The target is a Reelin domain-containing protein from Delphacidae.

Target sequence: MAVKFVLFGSLLCLSIVQRVHSFATGAPTGACQDLVPQHGVDGQKSASPYVIQPALTKIKPGGKTEIVIFAPKRQSFKGFIVQARVGEIPYGTFEPSSQYSLLDCSNGKRNTATHKNADEKQNVTLVWTAPAKLRESVKFTATVAKNGGEFWIAQKSVPVQIQ

Starting nanobody, numbered sequentially along the chain: QVQLQESGGGLVQAGGSLRLSCAASGSTSGILNMGWYRQAPGKEREFVAAIHRDGVPQYADSVKGRFTISRDNAKNTVYLQMNSLKPEDTAVYYCAVYKLGGTFKEYWGQGTQVTVSS

Folding the sequences together gives this model.
């Protein structure tokens, strides 16, 4: 989905019908590097109320783990984008699910998961598979959005050892 | 479902120590993460520390180096050793337990008061 915003002052400069950055159907591929869903809107500076929790903290290469994104005390969120990273580089693949959509980031395949709709979510469970030859620790790194104007950028999980 | 019983709170002078305990009972299989949050009067509840069943801990920046979290999986009990306590650590401390198994669930204790006098 795309929506164009036209302001009085900006009507002279452009027409925008498409909200390329629409959080209703998932984060755009432009968010692959910095995990920022909408540039020009600052992320929140406060501590994130959201948690990214892997089910396992040690798996073998090619192994799998579930990951839960949630907020304590039944808070909700409308959007997210998540990767398993070593440093700034995403690795591994997420399994398809009805709960989220997949993106191909940084020349990888299905290494990024994002929300499928803008419905209020209490939690999302994802399944991630480590690369067959990676022997590093990854941290699941996610931006979680309460709404389009309130999001916490690139929050990290505890590390998961691939060994 | 899961019942949580906290203990170990109380009054202590600044610089002192306390050890909190939280025992989980009931349907405890599938417990993944156990930890502590705290809430001072007039403030939002904030994360303190958590520990994964594999023993990997996580701490809020404000307590790192002073608090140590541990767990005994056989007893389904989490401990928070609080050293070098400061007046700003005064709060109600809540045990939190998270389960994963198809459906994610969270459980909360009743809370235990920690008061640090100057």
């Amino acid at each position: 989905m795309a929506v164009k915003f036209v302001l009085f002052g900006s009507l002279l400069c452009l027409s925008i019908v498409q909200r390329v950055h629409s959080f209703a159907t998932g984060a755009p591929t432009g968010a692959c590097q910095d995990l920022v869903p909408q540039h020009g809107v600052d992320g929140q500076k406060s501590a994130s109320p959201y948690v990214i929790q892997p089910a396992l903290t040690k798996i073998k290469p090619g192994g799998k783990t579930e990951i839960v994104i949630f907020a304590p005390k039944r808070q909700s969120f409308k959007g997210f984008i998540v990767q398993a990273r070593v440093g700034e580089i995403p690795y591994g693949t997420f399994e398809p699910s009805s709960q989220y959509s997949l993106l191909d980031c940084s020349n990888g395949k299905r290494n990024t998961a994002t929300h499928k709709n803008a419905d209020e979510k209490q939690n999302v469970t994802l399944v991630w598979t480590a690369p067959a030859k990676l022997r590093e620790s990854v941290k699941f790194t996610a931006t979680v959005a309460k709404n389009g104007g309130e999001f916490w950028i690139a929050q990290k999980s505890v590390p998961v050892q691939i060994q | 479902q899961v019942q949580l019983q906290e203990s170990g709170g109380g009054l202590v002078q600044a610089g002192g120590s306390l050890r909190l305990s939280c025992a989980a009972s009931g349907s405890t299989s599938g417990i993944l993460n156990m930890g502590w949050y705290r809430q001072a009067p007039g403030k939002e509840r904030e994360f303190v520390a958590a520990i994964h069943r594999d023993g990997v801990p996580q701490y809020a920046d404000s307590v790192k180096g002073r608090f140590t979290i541990s767990r005994d999986n056989a007893k389904n009990t989490v401990y928070l050793q609080m050293n070098s306590l400061k007046p700003e650590d005064t709060a109600v401390y809540y045990c939190a337990v998270y389960k994963l198994g198809g459906t994610f669930k969270e459980y909360w204790g009743q809370g235990t008061q920690v008061t640090v006098s100057s």

All structures and outcomes described here are computed predictions, plausible but not verified by measurement.

The first design applies N33Y in CDR1 and V56L in CDR2. The starting nanobody cannot be placed reliably on the target, so neither old residue has assignable contacts. With N33Y+V56L, predicted binding improves greatly, and this design becomes the baseline. Y33 rests against target V51, Q53 and F70, while binder L56 meets target T57, V158 and P159. Both larger side chains probably help cover nonpolar surface, though their contributions cannot be separated.

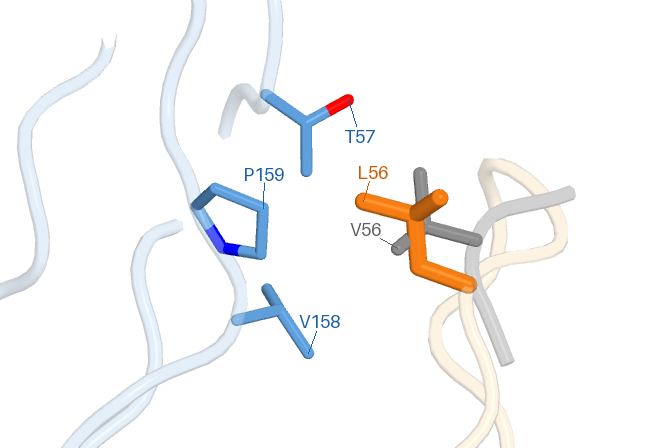
V56L beside target T57, V158 and P159, with the old side chain in gray, the new one in orange and target residues in blue. Here and below, any dashes link polar atoms that lie close in one sampled model; the discussion ignores those that don't recur across predictions.

L100H+E106D alters CDR3, where L100 lies against target E66, and E106 touches target P72 and hydrogen-bonds to the backbone of K73 and R74. There is reason to expect that the pair makes binding much weaker, and it is dropped. H100 gains a hydrogen bond to target E66, but D106 has no stable contact. The binder shifts, and its H52, R53 and D54 lose their hydrogen bonds to the target backbone. Aspartate, one carbon shorter than glutamate, may be unable to reach the target loop.

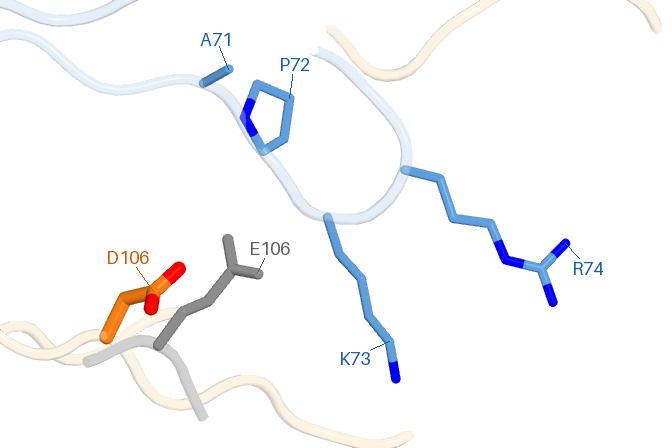
E106D with target A71, P72, K73 and R74.

L100P+F104R replaces the same leucine beside target E66, along with a CDR3 phenylalanine that sits on target V68, F70 and N123. The modelled interaction suffers badly, so the baseline stands. No reliable placement emerges from which to read new contacts. Proline may distort the loop, and arginine brings charge to a largely nonpolar patch; either could be responsible.

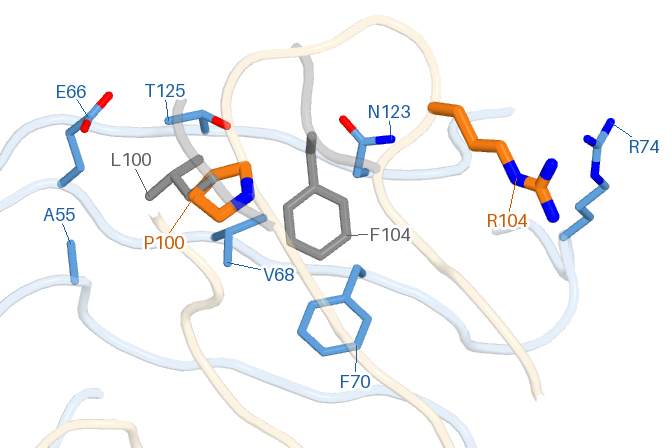
L100P+F104R laid onto the baseline pose, near target E66, V68, F70 and N123.

In Y33Q+H52F, the outgoing tyrosine contacts target V51, Q53 and F70, and the CDR2 histidine touches target T57 and hydrogen-bonds to the backbone of P54. This variant is predicted to bind far less strongly than the baseline and is not kept. Q33 hydrogen-bonds to target Q53 but gives up the ring's packing. F52 meets target Q53, T57 and V158, yet its side chain cannot form the backbone bond. Binder L56 and Q58 also lose contacts. Reduced aromatic coverage at 33 and the missing polar group at 52 are both plausible causes.

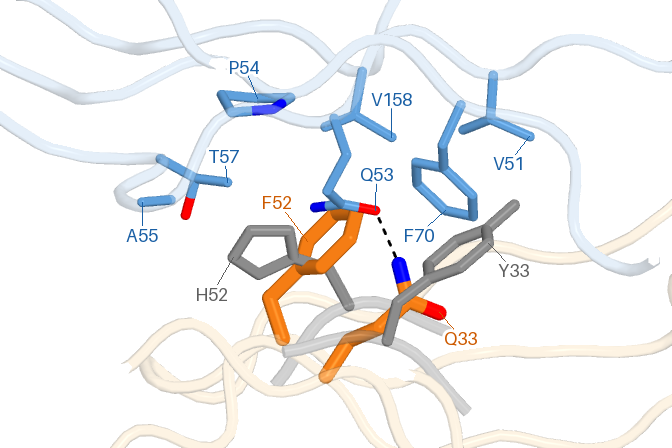
Y33Q+H52F among target V51, Q53, P54, T57, F70 and V158.

D54R+Q58H changes two polar CDR2 residues. D54 hydrogen-bonds to both the side chain and backbone of target T57, while Q58 bonds to target Q53 and leans on V158. The substitutions are expected to lower affinity sharply, and neither is carried forward. The variant has no dependable bound position. One possible reason is that a long, positive arginine cannot replace a short hydrogen-bond acceptor at target T57, although H58 may share the cost.

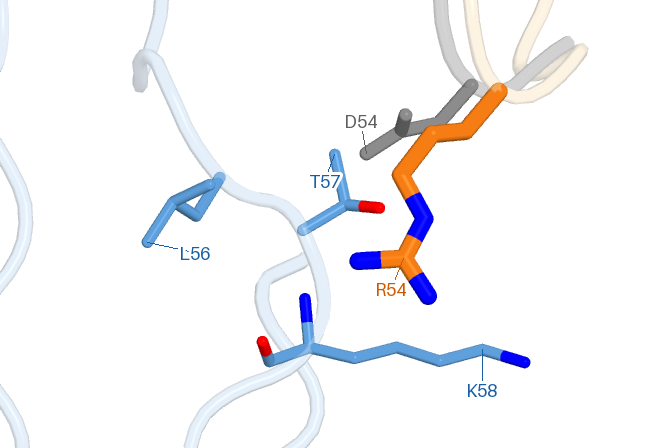
D54R superimposed on the baseline pose, with target L56, T57 and K58.

F104H+E106D concerns the CDR3 ring on target V68, F70 and N123, and the glutamate that reaches target P72, K73 and R74. After these substitutions, the binder is expected to bind much more loosely, leaving the baseline unchanged. H104 only grazes target N123, D106 merely brushes the loop around target P72, and binder R45 leaves target K73. The smaller, more polar histidine probably covers the hydrophobic patch poorly, and aspartate again appears too short.

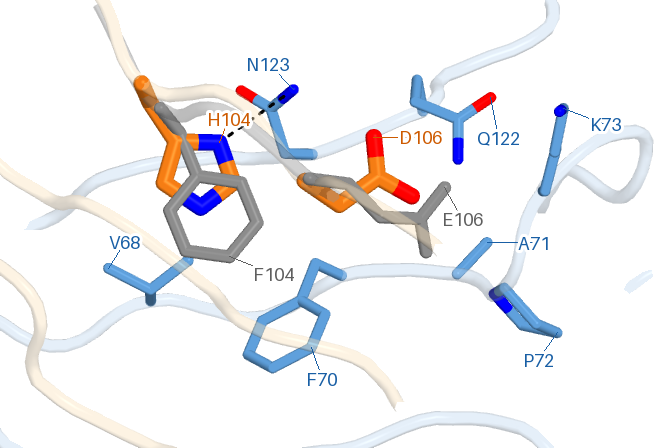
F104H+E106D with target V68, F70, P72, K73 and N123.

Next come L32K, at a CDR1 residue touching target A55, and Q58I, at the glutamine that bonds to target Q53 and contacts V158. With L32K+Q58I, computed binding deteriorates steeply, and the pair is discarded. The placement is too uncertain for contacts to explain the loss. Lysine may be unwelcome beside a nonpolar alanine, and the isoleucine side chain cannot hydrogen-bond as glutamine does.

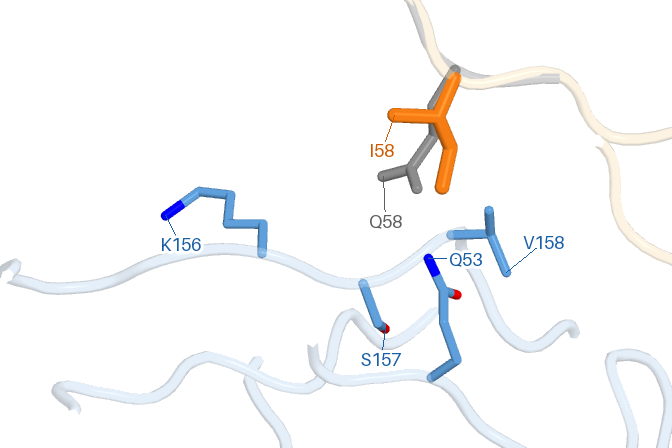
Q58I laid onto the baseline pose, near target Q53, K156, S157 and V158.

L56I+Y98F reshapes the CDR2 leucine on target T57, V158 and P159, and removes the hydroxyl from a CDR3 tyrosine on target F70. There is reason to expect that this makes binding stronger, and both substitutions enter the baseline. I56 keeps target T57 and V158 but releases P159, while F98 keeps target F70 and adds P72. A fully nonpolar ring may suit that surface better, though the design does not isolate its effect.

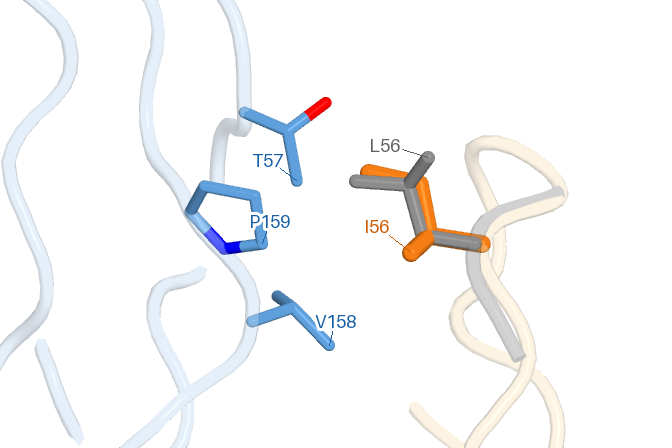
L56I next to target T57, V158 and P159.

R53V+I56E falls within CDR2, where R53 hydrogen-bonds to the backbone of target A55 and I56 rests on target T57 and V158. The predicted interaction suffers heavily, so the binder keeps R53 and I56. Neither new residue holds a contact. The binder moves, with its Y37 and F47 picking up target P72 as its H52 loses target T57. Glutamate is probably a poor partner for the target's nonpolar V158, and valine cannot supply arginine's hydrogen bond.

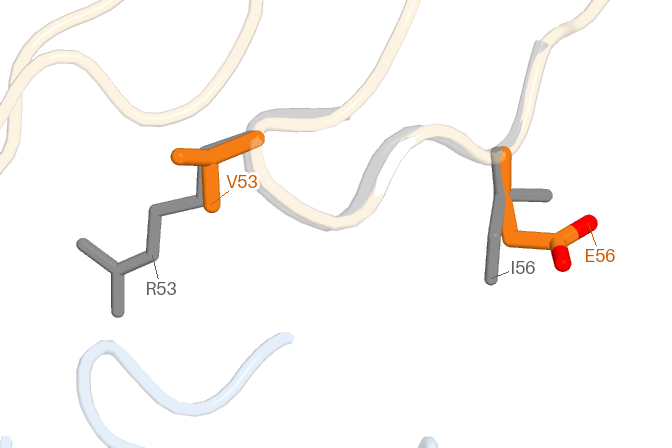
R53V+I56E, with the earlier binder laid onto the variant's pose and no target residue near enough to draw.

H52Y+F104S exchanges the histidine at target P54 and T57, and the phenylalanine on target V68, F70 and N123. The variant is modelled as binding far less strongly than the baseline and is set aside. It settles into no trustworthy pose. Serine would leave the nonpolar patch largely uncovered, and tyrosine, like phenylalanine earlier, may fail to reproduce histidine's backbone hydrogen bond.

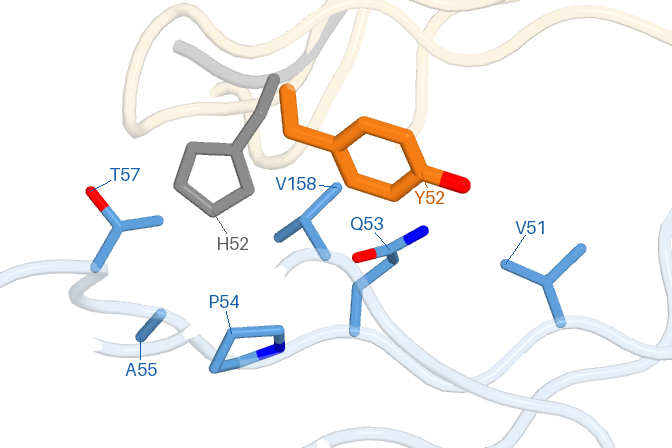
H52Y overlaid on the baseline pose, among target Q53, P54, A55, T57 and V158.

L100S+E106D shortens the leucine beside target E66 and the glutamate that touches target P72 and bonds to the K73 backbone. The pair is expected to lower affinity and is not adopted. S100 makes only glancing contact with target E66, and D106 holds none. In the shifted pose, binder E44 and R45 reach target Q75, while binder Y33 loses target V51. E106D has now accompanied three predicted losses, which suggests that length matters here, although it always comes with another substitution.

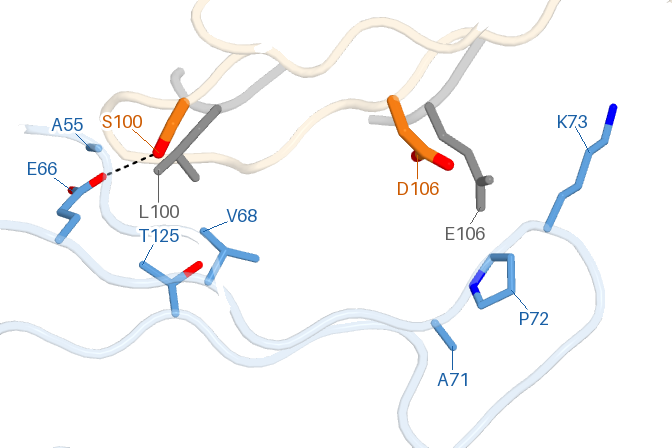
L100S+E106D with target E66, V68, P72 and K73.

L32I+Y33W changes neighbours in CDR1. L32 touches target A55, and Y33 covers target V51, Q53 and F70, with a hydrogen bond to Q53. After L32I+Y33W, the binder is predicted to bind more tightly, and this becomes the baseline. I32 retains target A55, while W33 lies across target Q53, P54 and V158 and hydrogen-bonds to the P54 backbone. The pose shifts: framework Y37 gains target F70, framework E44 and R45 gain target Q75, and R45 no longer holds its positive charge close to that of target K73. Binder H52 and R53 give up their previous backbone bonds. Tryptophan's broad ring and NH donor plausibly drive the change, but a contribution from I32 cannot be excluded.

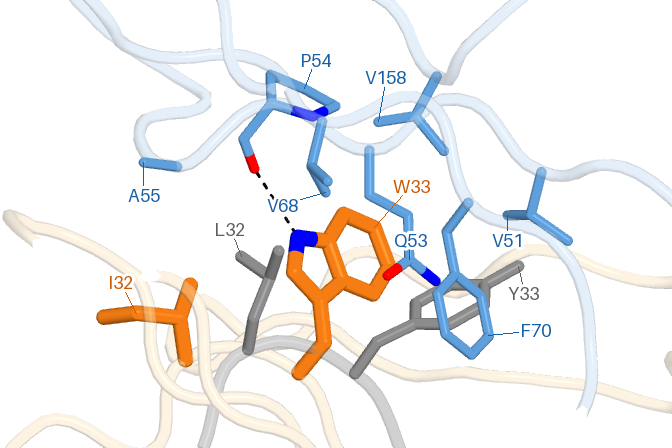
L32I+Y33W among target V51, Q53, P54, A55, F70 and V158.

The following design makes W33F, at the tryptophan on target Q53, P54 and V158, and F98Y, at the ring on target F70. With W33F+F98Y, predicted binding deteriorates, so W33 and F98 stay. Y98 still meets target F70, while F33 contacts target Q53 and F70 without a backbone bond. Binder H52 and R53 recover their earlier bonds, but the new framework contacts disappear and binder R45 again approaches the like charge of target K73. This reversal suggests that tryptophan sustains the newer arrangement, though the hydroxyl at 98 may also cost something.

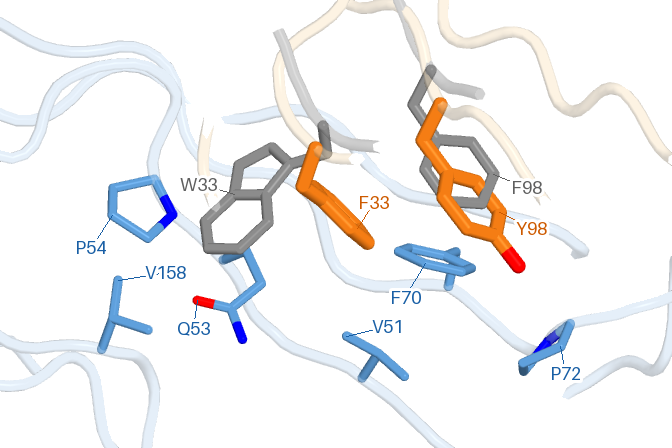
W33F+F98Y with target Q53, P54, F70, P72 and V158.

W33Y+Q58N replaces the same tryptophan, bonded to the target P54 backbone, and shortens the glutamine resting on target V158. There is reason to expect weaker binding, and the baseline is retained. Y33 touches target V51 and Q53, and N58 has no lasting contact. The binder shifts, gaining some CDR2 contacts but again losing framework contacts with target F70 and Q75. Tyrosine seems unable to stand in for the indole ring, and asparagine may fall short of the target's V158.

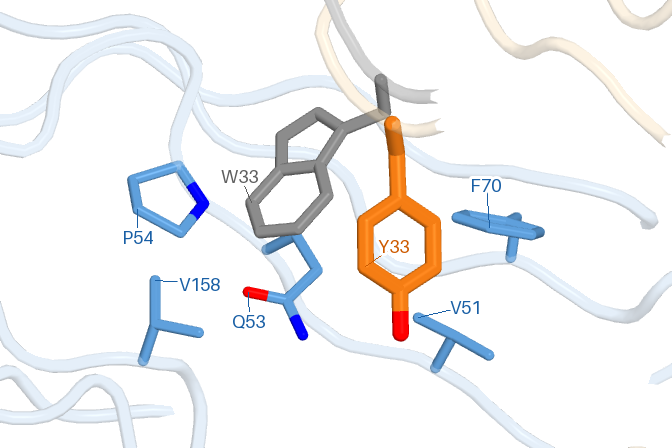
W33Y beside target V51, Q53, P54, F70 and V158.

I32M+I56V varies two isoleucines, the first on target A55 and the second on target T57 and V158. The predicted interaction is essentially unaffected, and the baseline keeps both isoleucines. M32 lightly brushes target A55 and L56, while binder V56 preserves both contacts. These positions appear to tolerate modest changes among nonpolar side chains, unless the two effects cancel.

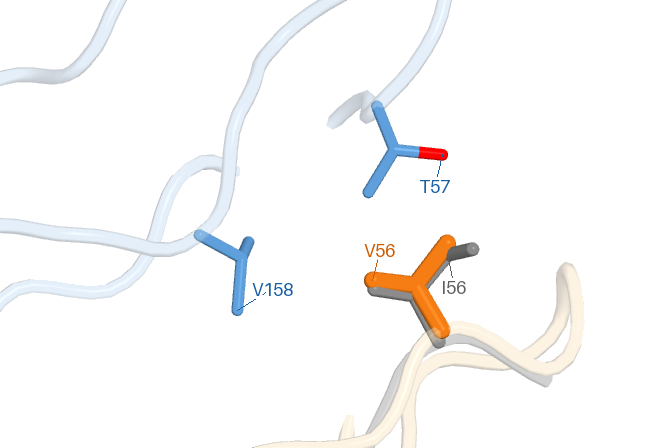
I56V next to target T57 and V158.

The best design overall is the baseline established by L32I+Y33W. Relative to the start it carries L32I+N33W+V56I+Y98F, and it is predicted to bind far better, with a confidently modelled interface.

Final sequence: QVQLQESGGGLVQAGGSLRLSCAASGSTSGIIWMGWYRQAPGKEREFVAAIHRDGIPQYADSVKGRFTISRDNAKNTVYLQMNSLKPEDTAVYYCAVFKLGGTFKEYWGQGTQVTVSS

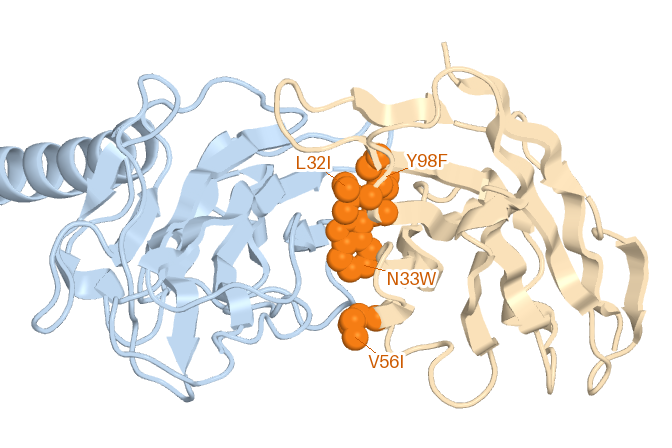
The final complex, with the target in pale blue, the binder in pale orange and the side chains of L32I+N33W+V56I+Y98F as orange spheres.

The predictions favor a binder that covers the target's exposed strands with aromatic rings and supports them with well-placed hydrogen bonds. At binder position 33 they favor tryptophan, which spans target Q53, P54 and V158 and bonds to the backbone. Target F70 is the other centre of the interface, surrounded by binder F98, F104, E106 and framework Y37 and W108. Phenylalanine is the favored residue at both 98 and 104. Nonpolar side chains suit binder positions 32 and 56, with some latitude in shape, and leucine suits 100, where it finally rests on target A55 and V68.

Among polar residues, the predictions favor keeping binder H52, now bonded to the target A55 backbone, and binder D54, bonded to target T57, along with the full length of Q58 and E106. The binder's backbone also takes part, bonding to target E66 through G101 and G102 and to target Q75 through R45. Designs fare worse when they put charge at binder positions 32 or 56, reverse it at 54 or remove it at 53, make 104 polar, shorten 58 or 106, enlarge the ring at 52, or place proline or a polar residue at 100. Because every substitution comes paired with another, these preferences remain inferences from combinations.